# A minibinder for an ArsR family regulator

The binder covers a surface where two short helices lie beside a pair of strands and their connecting loop, a largely nonpolar patch edged with lysines and arginines. It belongs to a bacterial DNA-binding transcriptional regulator of the ArsR family.

Target: MDYYSHQLDSIFLALADPTRRAVIGRLGTGPASISDLAKPFDMALPSFMKHIRLLEETGLIETKKQGRVRTCTLEKPRFAMVEGWLSAQRAIWEARTDRLEAFVTATQSKEEKPQ

Starting binder: NNKNGHLTPEELLKLRLTEELAKKLFEEQIKEMEEAGEEETEEEKEDLYDTIYEMAKDYINKLMQ

The two are predicted to dock like this:
Amino acid sequence: MDYYSHQLDSIFLALADPTRRAVIGRLGTGPASISDLAKPFDMALPSFMKHIRLLEETGLIETKKQGRVRTCTLEKPRFAMVEGWLSAQRAIWEARTDRLEAFVTATQSKEEKPQ
Amino acid sequence: NNKNGHLTPEELLKLRLTEELAKKLFEEQIKEMEEAGEEETEEEKEDLYDTIYEMAKDYINKLMQ
Repeated sequence: MDYYSHQLDSIFLALADPTRRAVIGRLGTGPASISDLAKPFDMALPSFMKHIRLLEETGLIETKKQGRVRTCTLEKPRFAMVEGWLSAQRAIWEARTDRLEAFVTATQSKEEKPQ
Repeated sequence: NNKNGHLTPEELLKLRLTEELAKKLFEEQIKEMEEAGEEETEEEKEDLYDTIYEMAKDYINKLMQ
């Protein structure tokens, strides 16, 4: 099994859940405690905390406990792998179309180049 | 009057209510997990209790503000 493919798979699997995506969205605006993160969800707390543990195990968030409070922080650099993969796919798709369009446009307007 | 660690009667009441609520909610969650056949480590149970305690504390503080 390819190490890179395994990491990408685990990140996609962690993102394939609306609760976990909502948590990520909230943490995008700043750190938060597990108790605060849990408040808008209508689910049993142990079930919610399993989502948090999965995000932490995948490396998408970091948690730190001080006293009874566990604070979660988004690990923004970890998302670069998914963004990079998506950007690469889109660049391939757009490059095939863009080269044809640029060729046609450049042929038509080459003599009208602005200063 | 609370600056040096002395607890007022109101603070003692809040603490007692928080502990009672946290214990009740924790016991309910553990019972539901056992009935569902779920296993948690002792560390995970401790995290669960601590999270419940903070939620109970927030609730009691707002109720009595």

All structures and binding changes here are computed, not measured in the lab. Each variant mutates the binder and is compared with the running best, initially the starting design.

## Variant 1

With Glu38 to Tyr and Tyr53 to Lys, is the binder predicted to become less sticky?

Yes, much less, with no reliable binding pose. Loop residue Glu38 had paired with target Lys50, and Tyr53 had rested against target Arg68. Removing an acid and adding a base plausibly both clash with this positive surface.

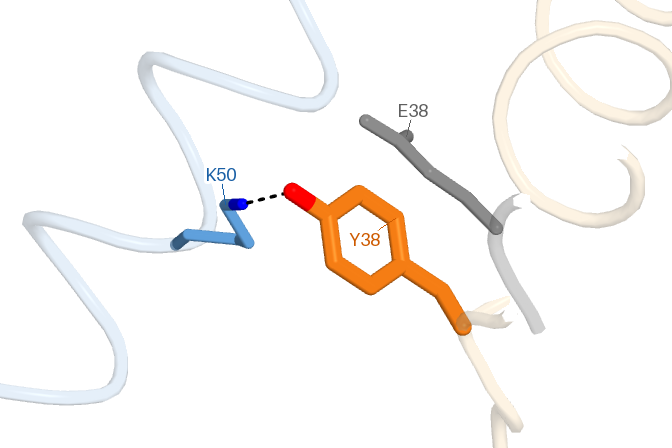
Glu38 to Tyr near target Lys50, with the old side chain gray, the new one orange and target residues blue. Each close-up shows one of several predicted models, with close polar atoms joined by dashes; the text counts only contacts that most of the models share.

## Variant 2

Would adopting Leu48 to Tyr and Glu54 to Tyr improve predicted binding?

No, it is a large setback, and the pose becomes uncertain. Leu48 had nestled against target Leu45, Pro46 and Met49, and Glu54 against target Arg68 and Val69. Either ring may be too bulky.

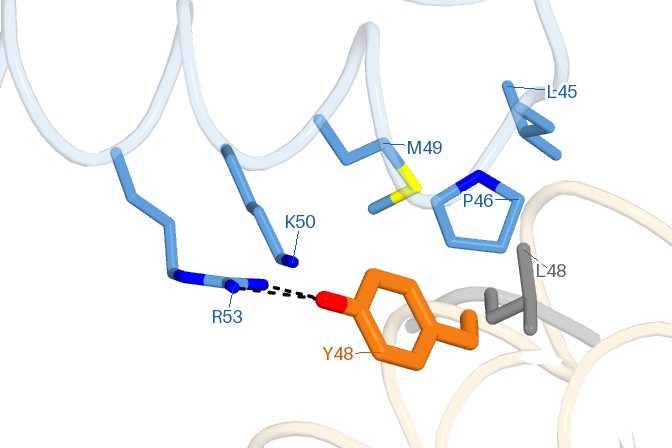
Leu48 to Tyr, with target Leu45, Pro46 and Met49.

## Variant 3

Do Gln29 to Tyr and Tyr53 to Phe favour or disfavour predicted binding?

They disfavour it. Tyr29, in the first helix, keeps target Pro46 and adds Leu45, while Phe53 still meets target Arg68. Binder Ile52 loses target Leu45, however, so the new ring may only trade one contact for another.

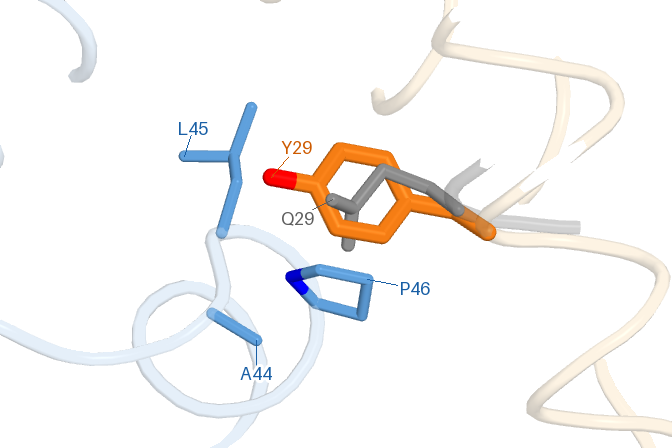
Gln29 to Tyr, with target Leu45 and Pro46.

## Variant 4

Are Glu44 to Gln and Leu48 to Phe a predicted improvement or regression?

A regression. Gln44 still touches target Arg53 but cannot form a salt bridge, and Phe48 reaches the same neighbours as leucine. Binder Asp58 also loses its bridge to target Lys39. Charge pairing thus shrinks without new packing partners, a possible cause.

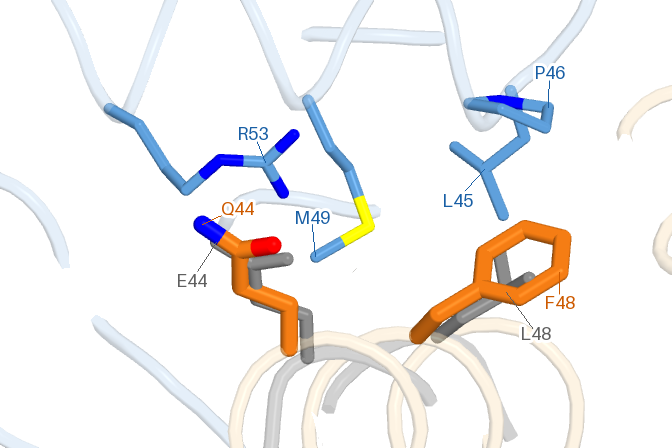
Leu48 to Phe and Glu44 to Gln, with target Leu45, Pro46, Met49 and Arg53.

## Variant 5

How does Glu46 to Pro with Asp47 to Thr stack up against the running best?

Far behind in predicted binding, with no dependable pose. Binder Glu46 only grazed target Lys65, but proline can disrupt the second helix. Threonine also cannot replace Asp47's salt bridges to target Lys65 and Arg70.

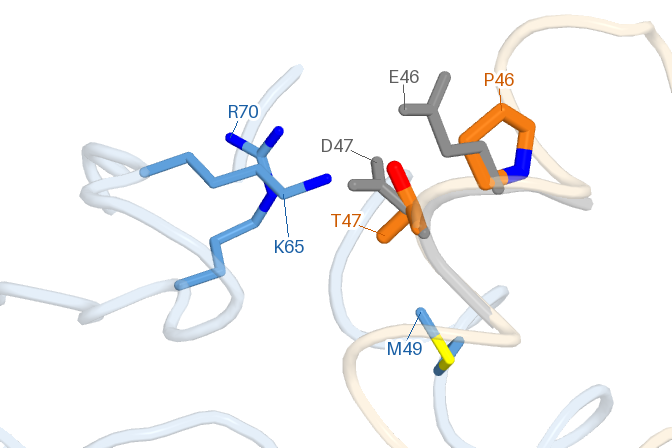
Asp47 to Thr and Glu46 to Pro laid onto the earlier pose, with target Met49, Lys65 and Arg70.

## Variant 6

Would dropping Thr51 to Val with Tyr53 to Phe from the panel mean missing a better binder?

No, predicted binding is about the same. Val51, like threonine, fits against target Ile34, Ser35, Leu45 and Met49, and Phe53 stays on target Arg68. Both mutations preserve shape, and the hydroxyls they remove appear dispensable.

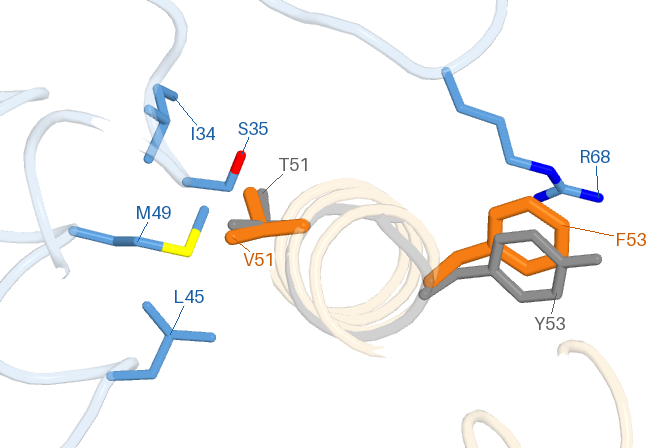
Thr51 to Val and Tyr53 to Phe, with target Ile34, Ser35, Leu45, Met49 and Arg68.

## Variant 7

Do Gln29 to Trp and Glu54 to Asp leave the binder less sticky?

Yes, far less in the prediction, which finds no convincing pose. Tryptophan may crowd target Pro46, while aspartate keeps the charge but may fall short of target Arg68 and Val69.

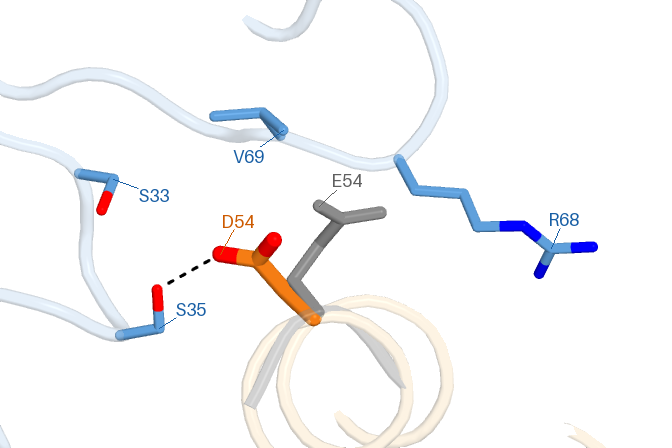
Glu54 to Asp, with target Arg68 and Val69.

## Variant 8

Would switching to Thr51 to Tyr with Glu54 to Gln improve predicted binding?

No, it is a severe setback, leaving the pose unresolved. The hollow around Thr51 accepted valine but probably lacks room for a ring. Gln54 also removes negative charge beside target Arg68.

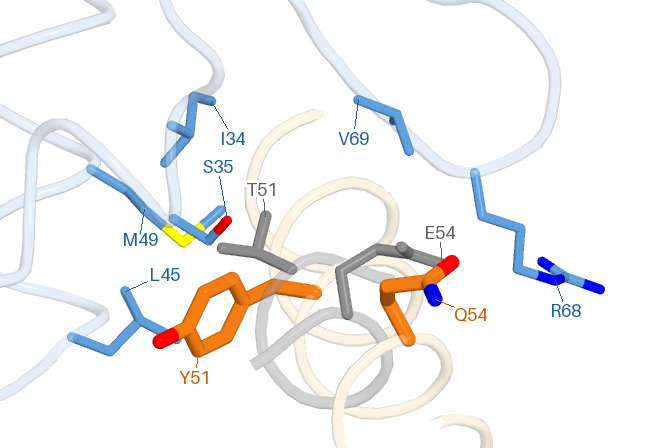
Thr51 to Tyr and Glu54 to Gln, with target Ile34, Leu45, Arg68 and Val69.

## Variant 9

Is predicted binding favoured or disfavoured by Glu40 to Trp and Glu54 to Trp?

Strongly disfavoured, with no trustworthy pose. Loop residue Glu40 had formed a salt bridge with target Arg53. Two acids give way to bulky rings, and their effects cannot be separated.

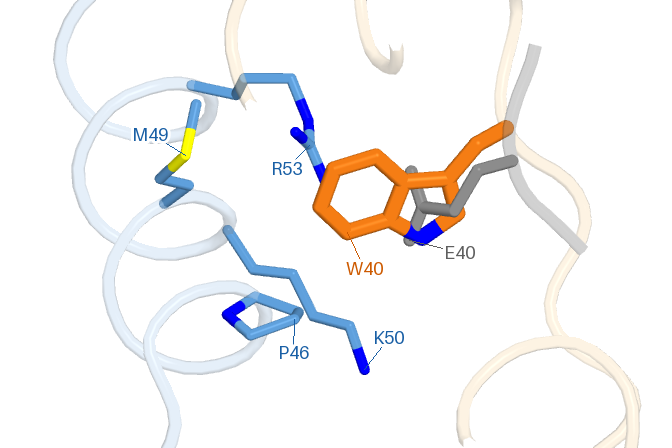
Glu40 to Trp, with target Lys50 and Arg53.

## Variant 10

Is Asp47 to Gln with Tyr53 to Phe an improvement or a regression?

A large predicted regression, without a settled pose. Phe53 was tolerated in variant 6, so suspicion falls on neutral Gln47, which cannot form salt bridges with target Lys65 and Arg70.

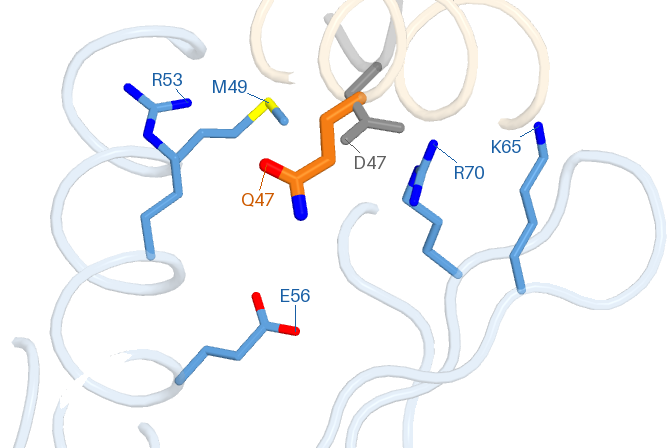
Asp47 to Gln, with target Lys65 and Arg70.

## Variant 11

Where does Asp50 to Glu with Thr51 to Glu stand against the running best?

Far behind in predicted binding, with the pose in doubt. Binder Asp50 had packed against and charge-paired with target Lys65 and Arg68, a fit that extra length may spoil. Glu51 brings charge into a mostly nonpolar hollow.

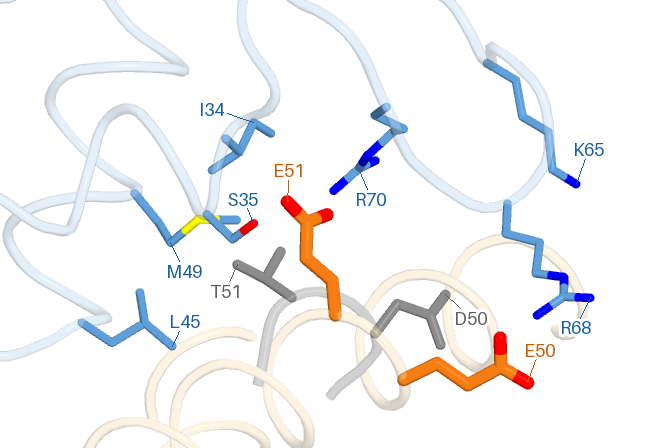
Thr51 to Glu and Asp50 to Glu, with target Ile34, Leu45, Lys65 and Arg68.

## Variant 12

Would discarding Asp50 to Glu with Lys62 to Gln mean missing a better binder?

No, predicted binding declines sharply and no clear pose emerges. Removing binder Lys62 should ease repulsion from target Lys39, so Glu50, shared with variant 11, is the likelier cause.

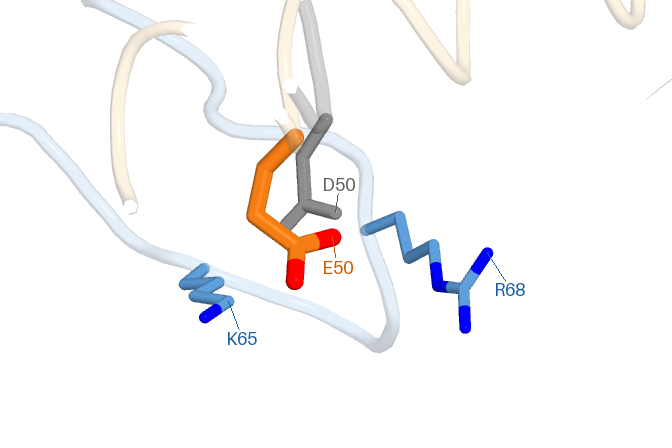
Asp50 to Glu, with target Lys65 and Arg68.

## Variant 13

With Asp47 to Met and Ile52 to Thr, does predicted stickiness fall?

Yes, it falls. Met47 lies against target Met49 and Arg70 but forfeits aspartate's salt bridges, and the smaller Thr52 only brushes target Leu45. Binder Glu46 and Asp50 pick up bridges to target Lys65 and Arg70, respectively. That apparently fails to compensate, as binder Leu48, Asp50 and Glu54 lose some packing.

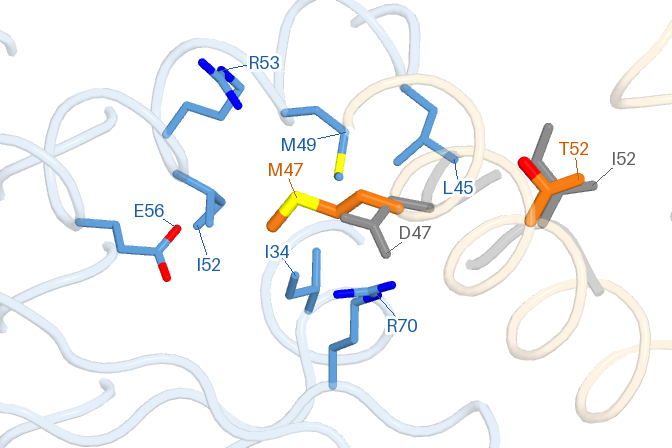
Asp47 to Met and Ile52 to Thr, with target Leu45, Met49 and Arg70.

## Variant 14

Would taking up Asp50 to Tyr and Asp58 to Glu improve on the running best?

No, the prediction is a major setback with no credible pose. Glu58 retains the charge that paired with target Lys39, so the likelier problem is Tyr50, a neutral ring where an acid bridged target Lys65 and Arg68.

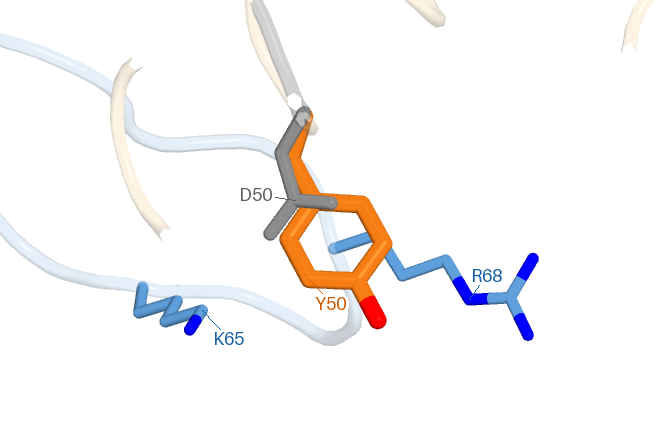
Asp50 to Tyr, with target Lys65 and Arg68.

## Variant 15

Do Glu40 to Arg and Glu54 to Arg favour or disfavour predicted binding?

They heavily disfavour it, and the binder cannot be placed reliably. Both reverse a charge beside a target arginine, Arg53 and Arg68 respectively, so repulsion is a reasonable inference.

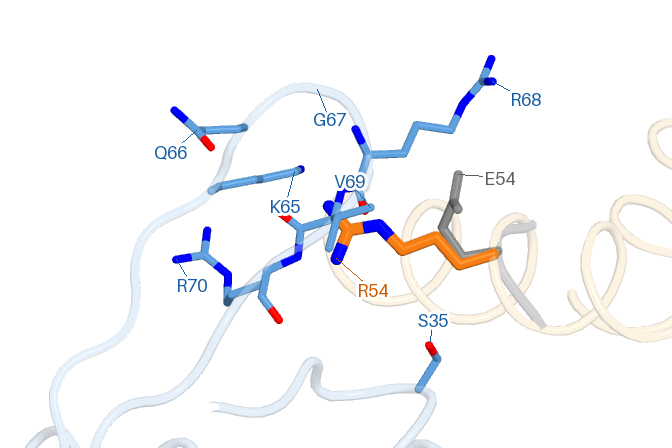
Glu54 to Arg laid onto the earlier pose, with target Arg68, Val69 and Arg70.

## Variant 16

Is Gln29 to His with Glu44 to Phe a predicted improvement or regression?

An improvement, and it becomes the running best. His29 keeps the contact with target Pro46. Phe44 exchanges a salt bridge to target Arg53 for packing against target Pro46, Met49 and Lys50. Arg53 now pairs with binder Asp47 instead of Glu40. The ring's cover of nonpolar surface may explain the gain, though neither mutation is tested alone.

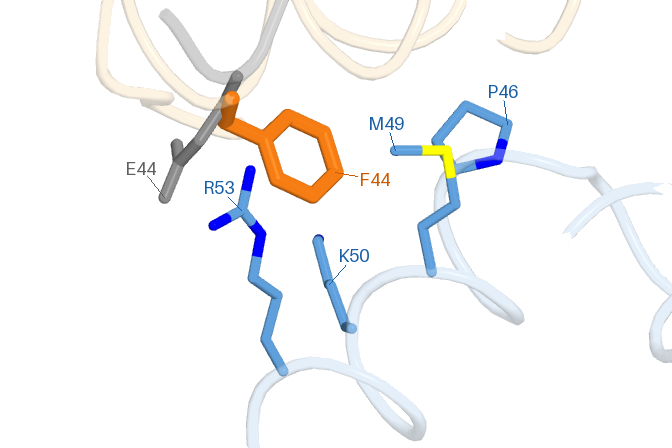
Glu44 to Phe, with target Pro46, Met49, Lys50 and Arg53.

## Variant 17

How does Glu40 to Pro with Asp58 to Glu stack up against the running best?

Ahead in predicted binding, so both are kept. In the running best, Glu40 pairs with target Lys50 and Asp58 has no lasting contact. Pro40 gives up that pairing but may stiffen the loop. The longer Glu58 reaches target Lys39 for a salt bridge, despite nearing the like-charged target Asp36. Either mutation could account for the gain.

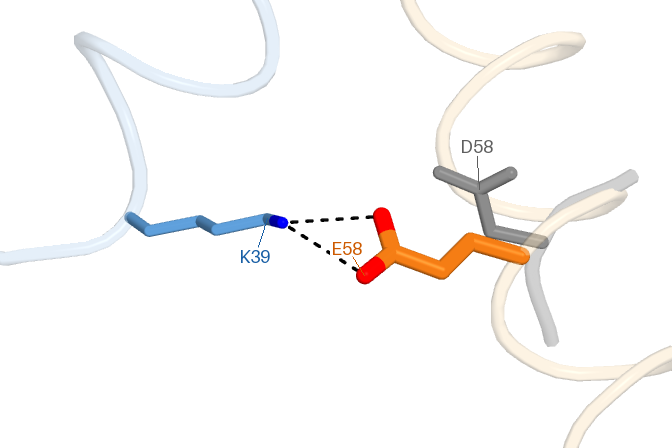
Asp58 to Glu, with target Lys39.

## What this target wants

The overall best is variant 17, carrying His29, Pro40, Phe44 and Glu58. Its modelled interface is confident, and its predicted binding is far better than the start's.

Final binder: NNKNGHLTPEELLKLRLTEELAKKLFEEHIKEMEEAGEEPTEEFKEDLYDTIYEMAKEYINKLMQ

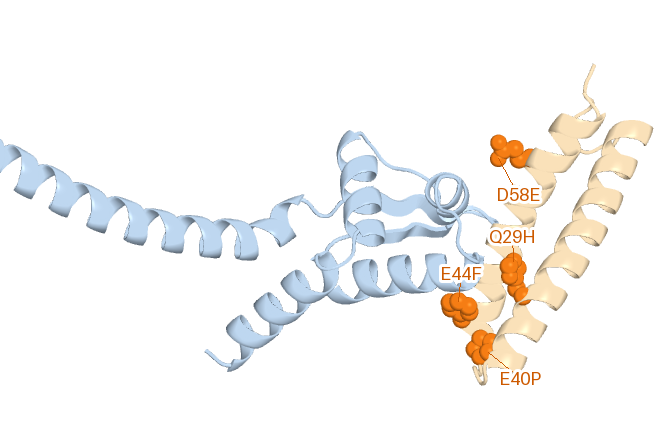
The final complex, target pale blue and binder pale orange, with side chains that differ from the start as orange spheres.

The predictions favour nonpolar packing ringed by acids, mostly supplied by the binder's second helix. Binder Phe44, Leu48 and Met55 cover the target's patch around Leu45, Pro46 and Met49, helped by His29 and Met33. Position 51 suits a small branched residue, threonine or valine, and position 53 an aromatic ring against target Arg68.

At the rim, the predictions favour binder Asp47 facing target Arg53, Lys65 and Arg70, and binder Asp50 facing target Lys65 and Arg68. Binder Glu38 and Glu58 pair with target Lys50 and Lys39, while Glu54 lies along target Arg68 and Val69.

Every variant replacing Asp47, Asp50 or Glu54 fares worse, even when the charge is kept. The predictions also discourage added positive charge, proline within the second helix, and large rings at 29, 48 or 51. Because all mutations come in pairs, these preferences remain inferences.